The starting design was an 83-residue minibinder set against HupR1, a hydrogenase transcriptional regulatory protein from Alteromonadales, or possibly one domain of it.

The target: MAHILLVDDEPEVTNAIARLLRKDYAITKCSEPENALEIVKQNDIDLVLSDIRMPVIDGVELLSQVKAYDPDIGRVLLSGYSDMELCQRAITDDIASIILAKPWDNFELKNVLRLVLNARKLQKENTELRQKLNQLSLTSQ

The starting binder: MSFREEYTDGLFYNLFYYIYKLKNEKVSEEQKKMLALQVRIFIKRLLKSNDRDYIIEIAKKYGDKEEVEILIELLNKYRKELQ

A model of the two together, with the target as the first chain:
Amino acid sequence: MAHILLVDDEPEVTNAIARLLRKDYAITKCSEPENALEIVKQNDIDLVLSDIRMPVIDGVELLSQVKAYDPDIGRVLLSGYSDMELCQRAITDDIASIILAKPWDNFELKNVLRLVLNARKLQKENTELRQKLNQLSLTSQ
Amino acid sequence: MSFREEYTDGLFYNLFYYIYKLKNEKVSEEQKKMLALQVRIFIKRLLKSNDRDYIIEIAKKYGDKEEVEILIELLNKYRKELQ
Repeated sequence: MAHILLVDDEPEVTNAIARLLRKDYAITKCSEPENALEIVKQNDIDLVLSDIRMPVIDGVELLSQVKAYDPDIGRVLLSGYSDMELCQRAITDDIASIILAKPWDNFELKNVLRLVLNARKLQKENTELRQKLNQLSLTSQ
Repeated sequence: MSFREEYTDGLFYNLFYYIYKLKNEKVSEEQKKMLALQVRIFIKRLLKSNDRDYIIEIAKKYGDKEEVEILIELLNKYRKELQ
């Protein structure tokens, strides 16, 4: 079961999303954005869904740190409509792969998370296969 | 349904959801800009893995005639940007 980290300083938002997703995914909620990267490092997180406007660290900065730690972790931004320039930069720099707008549609959100998690699963399988091939090459030398 | 078919169908579903909102809803200028960004993201993903004729063929399963015509215009616009 895939494990999603929800990062938003508004607990009512993370609670609503968690209720929507808990039948399909393992969910960790984080209302203190400065702690999110440590949660990623100490757990097997498959995807981070982060709000963009948060105190201390914004969602673009957080997802940049997640990418630097493990670029295979899925990264999705949840954004208000007024943050267009930040969203464009995050997409251009591959900091986030998809943007969700607030307020969200429940089906839209579920489908985005499924798309990103399916892509991560395939990427992980390819990485493991390539590592096995490299190890066989080194062993045969 | 194969993994590729499931992934592609997910892209079409959200893409036509955003196109529908742009066509049929009274949205603010900020909402239009965000929807346009979302549409561009999904079209680029489709074009990386599929040719234009295939995209149009499958799109007829998801949108009405007017929505498919909107998609065709957007595909032409963004295909030039990818080249």

Two binder helices made the interface. The first lay along the target helix that runs through E108, N111, L115 and L122. The second covered the target's Y81, M84 and I91 and reached its strand at I98 and I99. Every structure and effect here came from computer prediction, not measurement. Each round swapped binder residues in the best design so far, the parent sequence.

## Round 1: E30→H

Binder E30 only grazed the target's Y81. As I read the prediction, E30→H was a large loss for binding. The model found no reliable placement for the variant, and so faint an original contact hardly explained why.

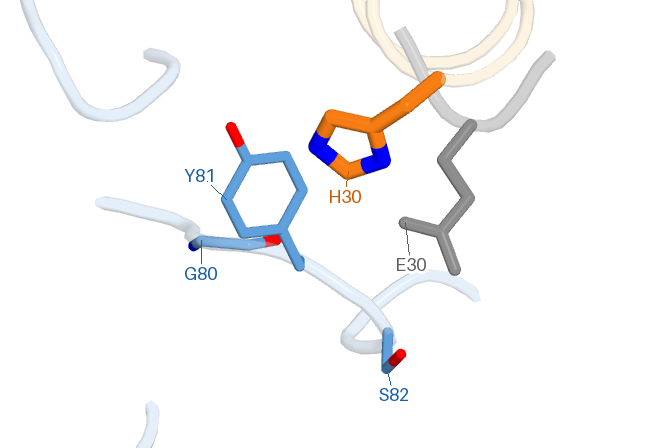
E30→H near the target's G80, Y81 and S82, with the old side chain gray, the new orange and target residues blue. Throughout, dashed lines are the polar contacts of just the one model drawn; some don't hold up in repeat predictions, and the text doesn't count them.

## Round 2: L11→Y

Binder L11 rested against the target's L115. Relative to the parent sequence, L11→Y made the predicted interaction much weaker. No dependable complex emerged; perhaps tyrosine was too bulky for this leucine-to-leucine contact.

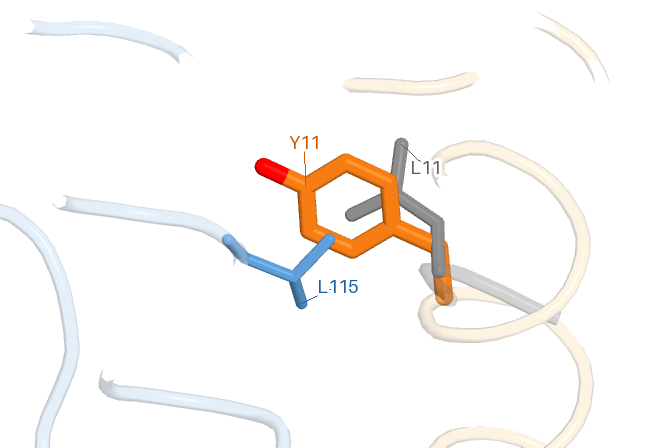
L11→Y, overlaid on the parent's pose, by the target's L115.

## Round 3: E6→R

Binder E6 formed a salt bridge with the target's R114. The E6→R variant seemed, in the model, to bind far less strongly. Its position was uncertain, plausibly because attraction to R114 had become repulsion.

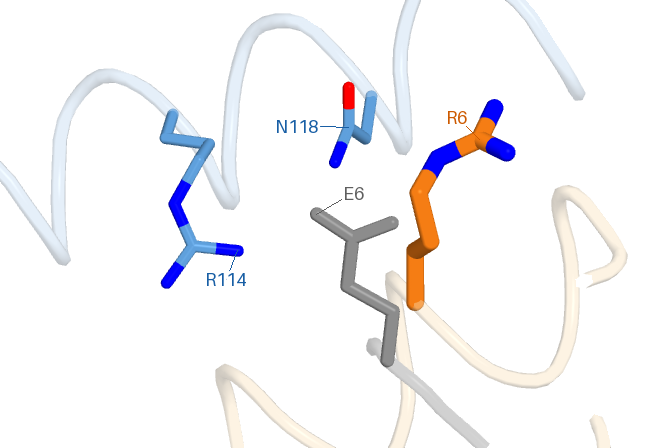
E6→R beside the target's R114 and N118.

## Round 4: F3→L, Y17→E, E30→R

Binder F3 touched the target's N118 and L122, Y17 lay against its D105 and E108, and E30 skimmed its Y81. Per the model, these swaps probably impaired recognition severely. The variant had no convincing placement. Glutamate beside two target acids was one suspect, though no swap could be singled out.

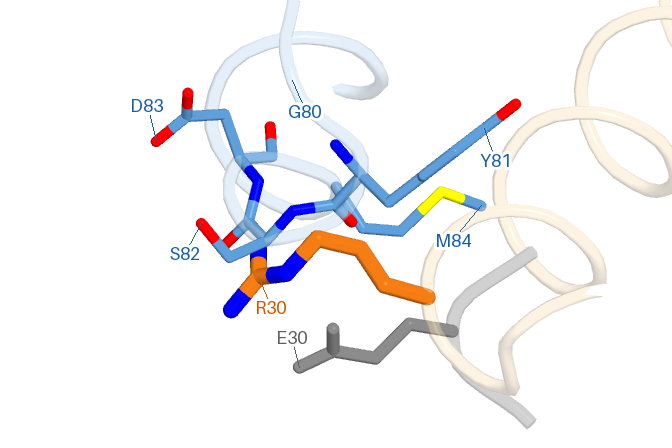
E30→R, overlaid on the parent's pose, near the target's Y81 and M84.

## Round 5: Y7→F

Binder Y7 sat against the target's L115. Y7→F brought a predicted gain in affinity and was carried forward. F7 kept that contact, while binder N14 gained contact with the target's E108, including a backbone hydrogen bond. Shedding the hydroxyl probably suited the greasy surface around L115.

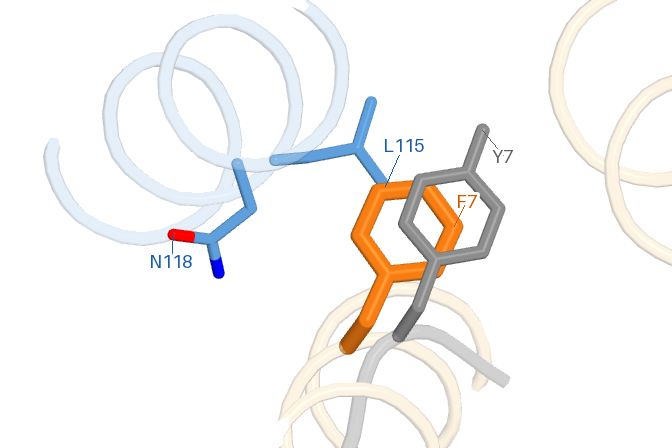
Y7→F beside the target's L115 and N118.

## Round 6: F3→L, N14→L, Y17→F

Binder F3 now just brushed the target's N118, N14 hydrogen-bonded to its E108 and N111, and Y17 lay against its D105 and E108. To my eye, the trio was a gain for predicted binding, and all three entered the parent sequence.

L3 met the target's N118, K121 and L122, L14 nestled against N111, V112 and L115, and F17 kept tyrosine's partners. Binder F7 also reached the target's A119 and L122, and binder Q38 hydrogen-bonded to E108. A more continuous nonpolar face probably helped, but the credit belonged to the set.

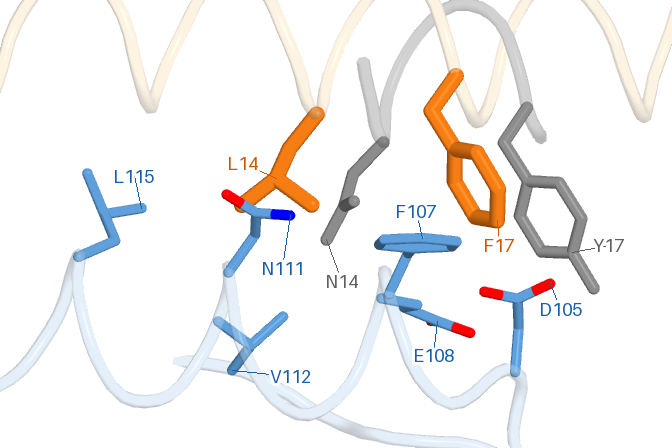
N14→L and Y17→F among the target's D105, E108, N111, V112 and L115.

## Round 7: R4→L

Binder R4 scarcely reached the target's L122. Compared with the parent sequence, R4→L left the modelled interaction neither stronger nor weaker, and was not kept. L4 settled against L122, but binder L11 lost the target's L115, perhaps cancelling any benefit.

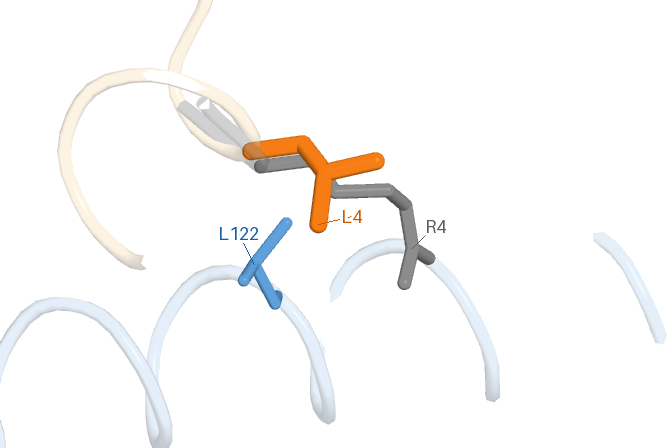
R4→L beside the target's L122.

## Round 8: M34→L

Binder M34 lay among the target's Y81, M84 and I99. The M34→L variant appeared to bind less strongly in the prediction. Leucine kept I99 but traded Y81 and M84 for C87 and A101, and binder Q38 lost its hydrogen bond to the target's E108. Flexible methionine may have fitted this hollow better than a branched chain.

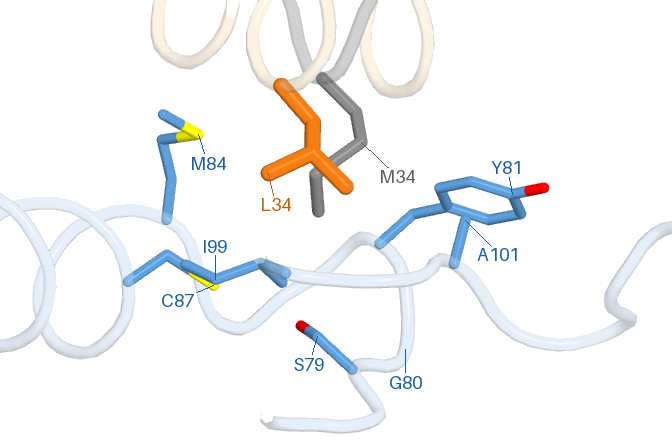
M34→L among the target's Y81, M84, C87, I99 and A101.

## Round 9: L3→W

Binder L3 touched the target's N118, K121 and L122. According to the model, L3→W probably damaged recognition badly. Tryptophan held only K121, and binder L11 and F42 both lost the target's L115. The large ring may have disturbed the seating of both helices.

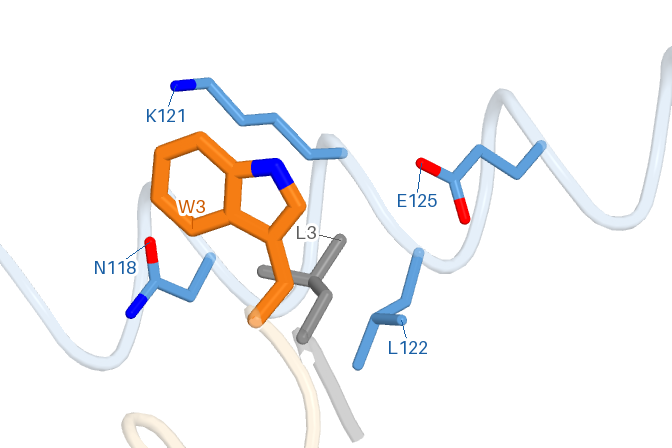
L3→W near the target's N118, K121, L122 and E125.

## Round 10: L3→K

The same leucine, against the target's N118, K121 and L122, became lysine. Predicted affinity fell sharply. K3 lost that packing and stood close to the target's K121, so like charges probably repelled.

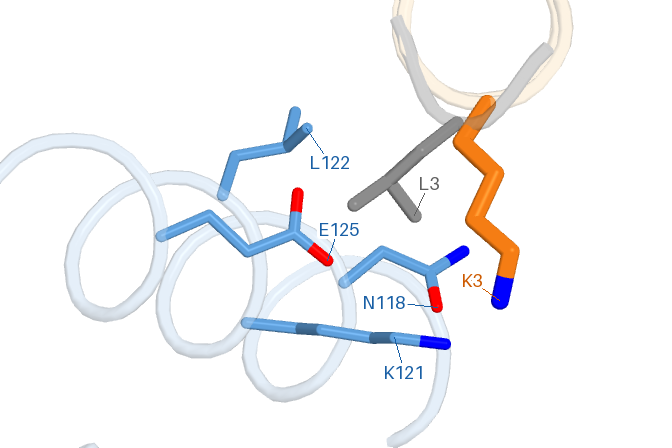
L3→K near the target's N118, K121, L122 and E125.

## Round 11: R4→L, Y18→F, L37→Y

Binder R4 grazed the target's L122, Y18 hydrogen-bonded to its E108, and L37 rested on its M84, C87 and Q88. I read this combination as a non-event for predicted binding, so the parent sequence stayed.

The binder shifted. L4 met the target's L122, F18 lost the hydrogen bond, and Y37 lay against Q88 and I91 while hydrogen-bonding to T92. Gains and losses may have balanced.

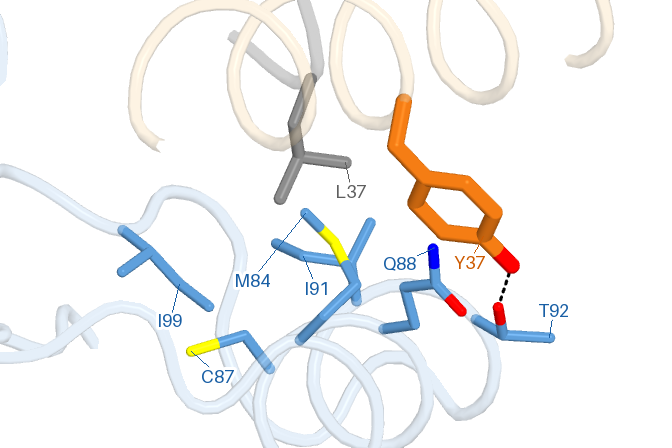
L37→Y among the target's M84, C87, Q88, I91 and T92.

## Round 12: E6→N, I41→V, R45→F

Binder E6 by now only skirted the target's R114 and N118, I41 touched its I91, and R45 hydrogen-bonded to its S97 backbone. Against the parent sequence, the computed interaction was about unchanged, and none was kept. N6 stayed peripheral, V41 held I91, and F45 lay against S97 and I98, possibly replacing the hydrogen bond with nonpolar contact.

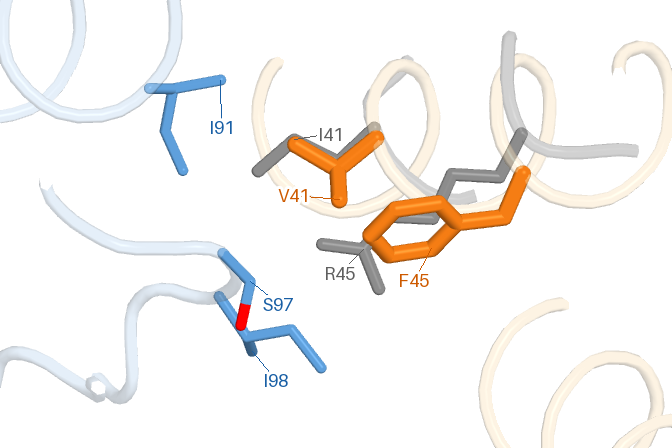
I41→V and R45→F by the target's I91, S97 and I98.

## Round 13: L11→Y

Binder L11 still leaned on the target's L115. In this newer parent, L11→Y again seemed to weaken modelled binding. Tyrosine reached L115, but binder L3 came away from the target's N118, K121 and L122, suggesting that extra bulk pried the helix end loose.

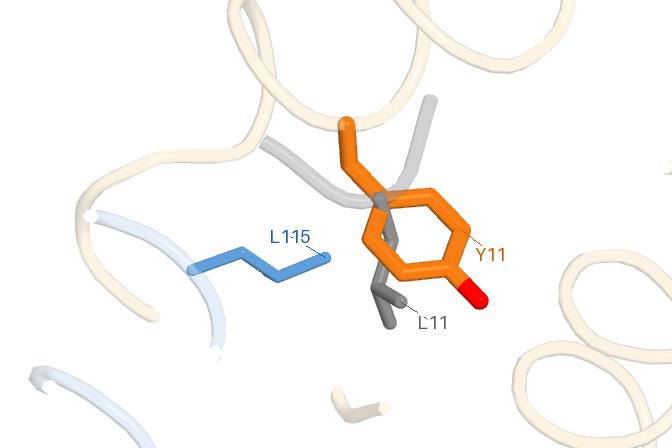
L11→Y beside the target's L115.

## Round 14: F7→D, F17→L, Q38→N

Binder F7 covered the target's L115, N118, A119 and L122, F17 touched its D105 and E108, and Q38 hydrogen-bonded to E108 and the I99 backbone. By the model's account, these swaps probably hurt recognition greatly.

D7 formed a salt bridge with the target's R114, but the ring's packing vanished, as did binder L3's. L17 lost D105, and N38 lost E108. The salt bridge apparently could not repay those combined losses.

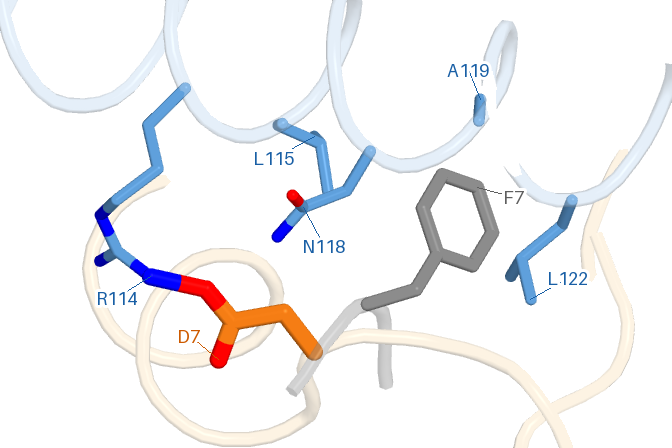
F7→D among the target's R114, L115, N118, A119 and L122.

## Round 15: L14→E, Q31→M, I41→V

Binder L14 sat against the target's N111, V112 and L115, Q31 against its Y81, and I41 against its I91. The variant showed a steep drop in predicted affinity. No trustworthy arrangement emerged. Burying glutamate against nonpolar residues was my main suspect, though it was not tried alone.

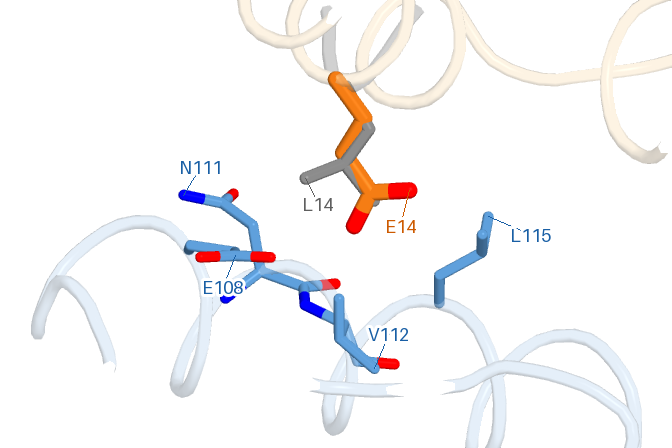
L14→E, overlaid on the parent's pose, near the target's E108, N111, V112 and L115.

## Round 16: Y13→E

Binder Y13 made only glancing contact with the target's F107 and N111. As I see it, Y13→E was a gain for predicted binding, and it joined the parent sequence. E13 merely brushed the target's N111 and R114. Attraction to the positive R114 may have helped, but no salt bridge appeared.

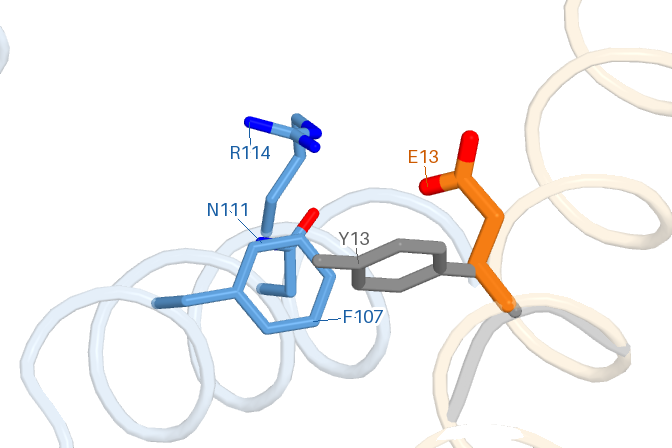
Y13→E near the target's F107, N111 and R114.

## Round 17: L37→T

Binder L37 rested on the target's M84, C87 and Q88. Relative to the parent sequence, L37→T made the predicted interaction far weaker. Threonine reached only Q88, and binder Q38 lost its hydrogen bond to the target's E108. The short, polar side chain probably left this patch underfilled.

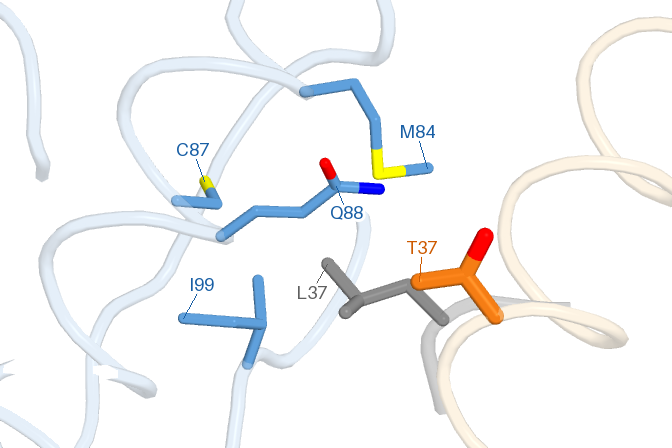
L37→T near the target's M84, C87, Q88 and I99.

## Round 18: Q31→E

Binder Q31 lay against the target's Y81. The Q31→E variant was predicted to bind about as strongly, and was not kept. Glutamate held the contact and added a hydrogen bond to Y81, perhaps worth little in competition with water.

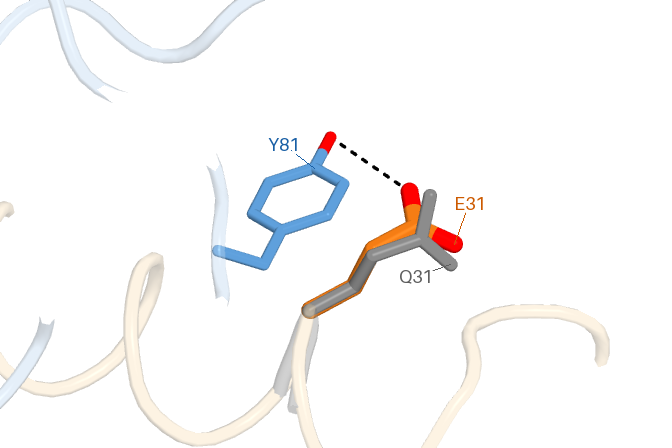
Q31→E beside the target's Y81.

## Round 19: R4→L

Binder R4 still only skimmed the target's L122. Per the model, R4→L this time probably impaired recognition severely. L4 found no lasting partner, binder F7 lost the target's N118, and binder L37 lost its C87. The parent differed from round 7's only by Y13→E, and the contacts did not fully explain the contrast.

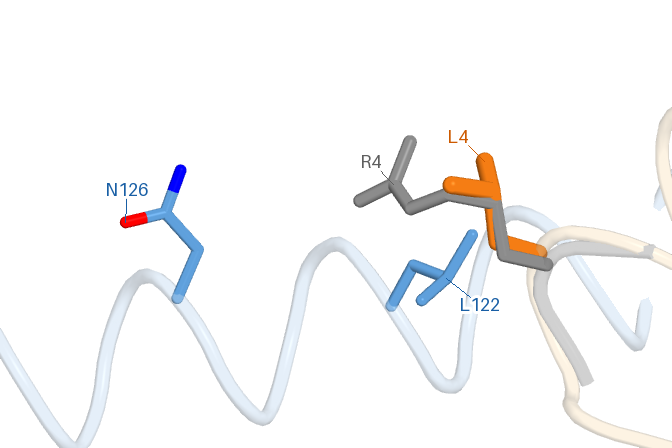
R4→L near the target's L122 and N126.

## The design and its target

The best design overall was round 16's, carrying F3→L, Y7→F, Y13→E, N14→L and Y17→F. Its interface was confidently modelled, and its predicted binding far exceeded the start's.

Its sequence: MSLREEFTDGLFELLFFYIYKLKNEKVSEEQKKMLALQVRIFIKRLLKSNDRDYIIEIAKKYGDKEEVEILIELLNKYRKELQ

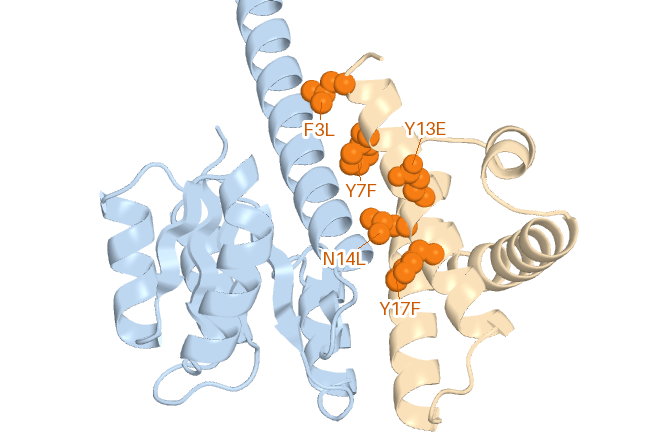
The whole final complex, target pale blue and binder pale orange, with side chains changed from the start as orange spheres.

So what did this target want? The predictions favored a well-fitted nonpolar stripe along its helix from V112 to L122: leucines at binder positions 3, 11 and 14, and phenylalanine at 7. Alongside, binder F17 covered the target's D105, F107 and E108, binder Y18 and Q38 hydrogen-bonded to E108, and glutamate suited position 13 near the target's R114.

On the second helix, they favored methionine at 34 and a sizeable side chain such as leucine at 37 against the target's M84 region. Binder I41 and F42 covered the target's I91, I98 and L115, while Q38 held the I99 backbone.

They disfavored tryptophan at 3, tyrosine at 11, leucine at 4 or 34, threonine at 37, histidine at 30, and positive charges facing the target's R114 or K121. Acids at 7, 14 and 17 also looked risky, though they appeared only in combinations.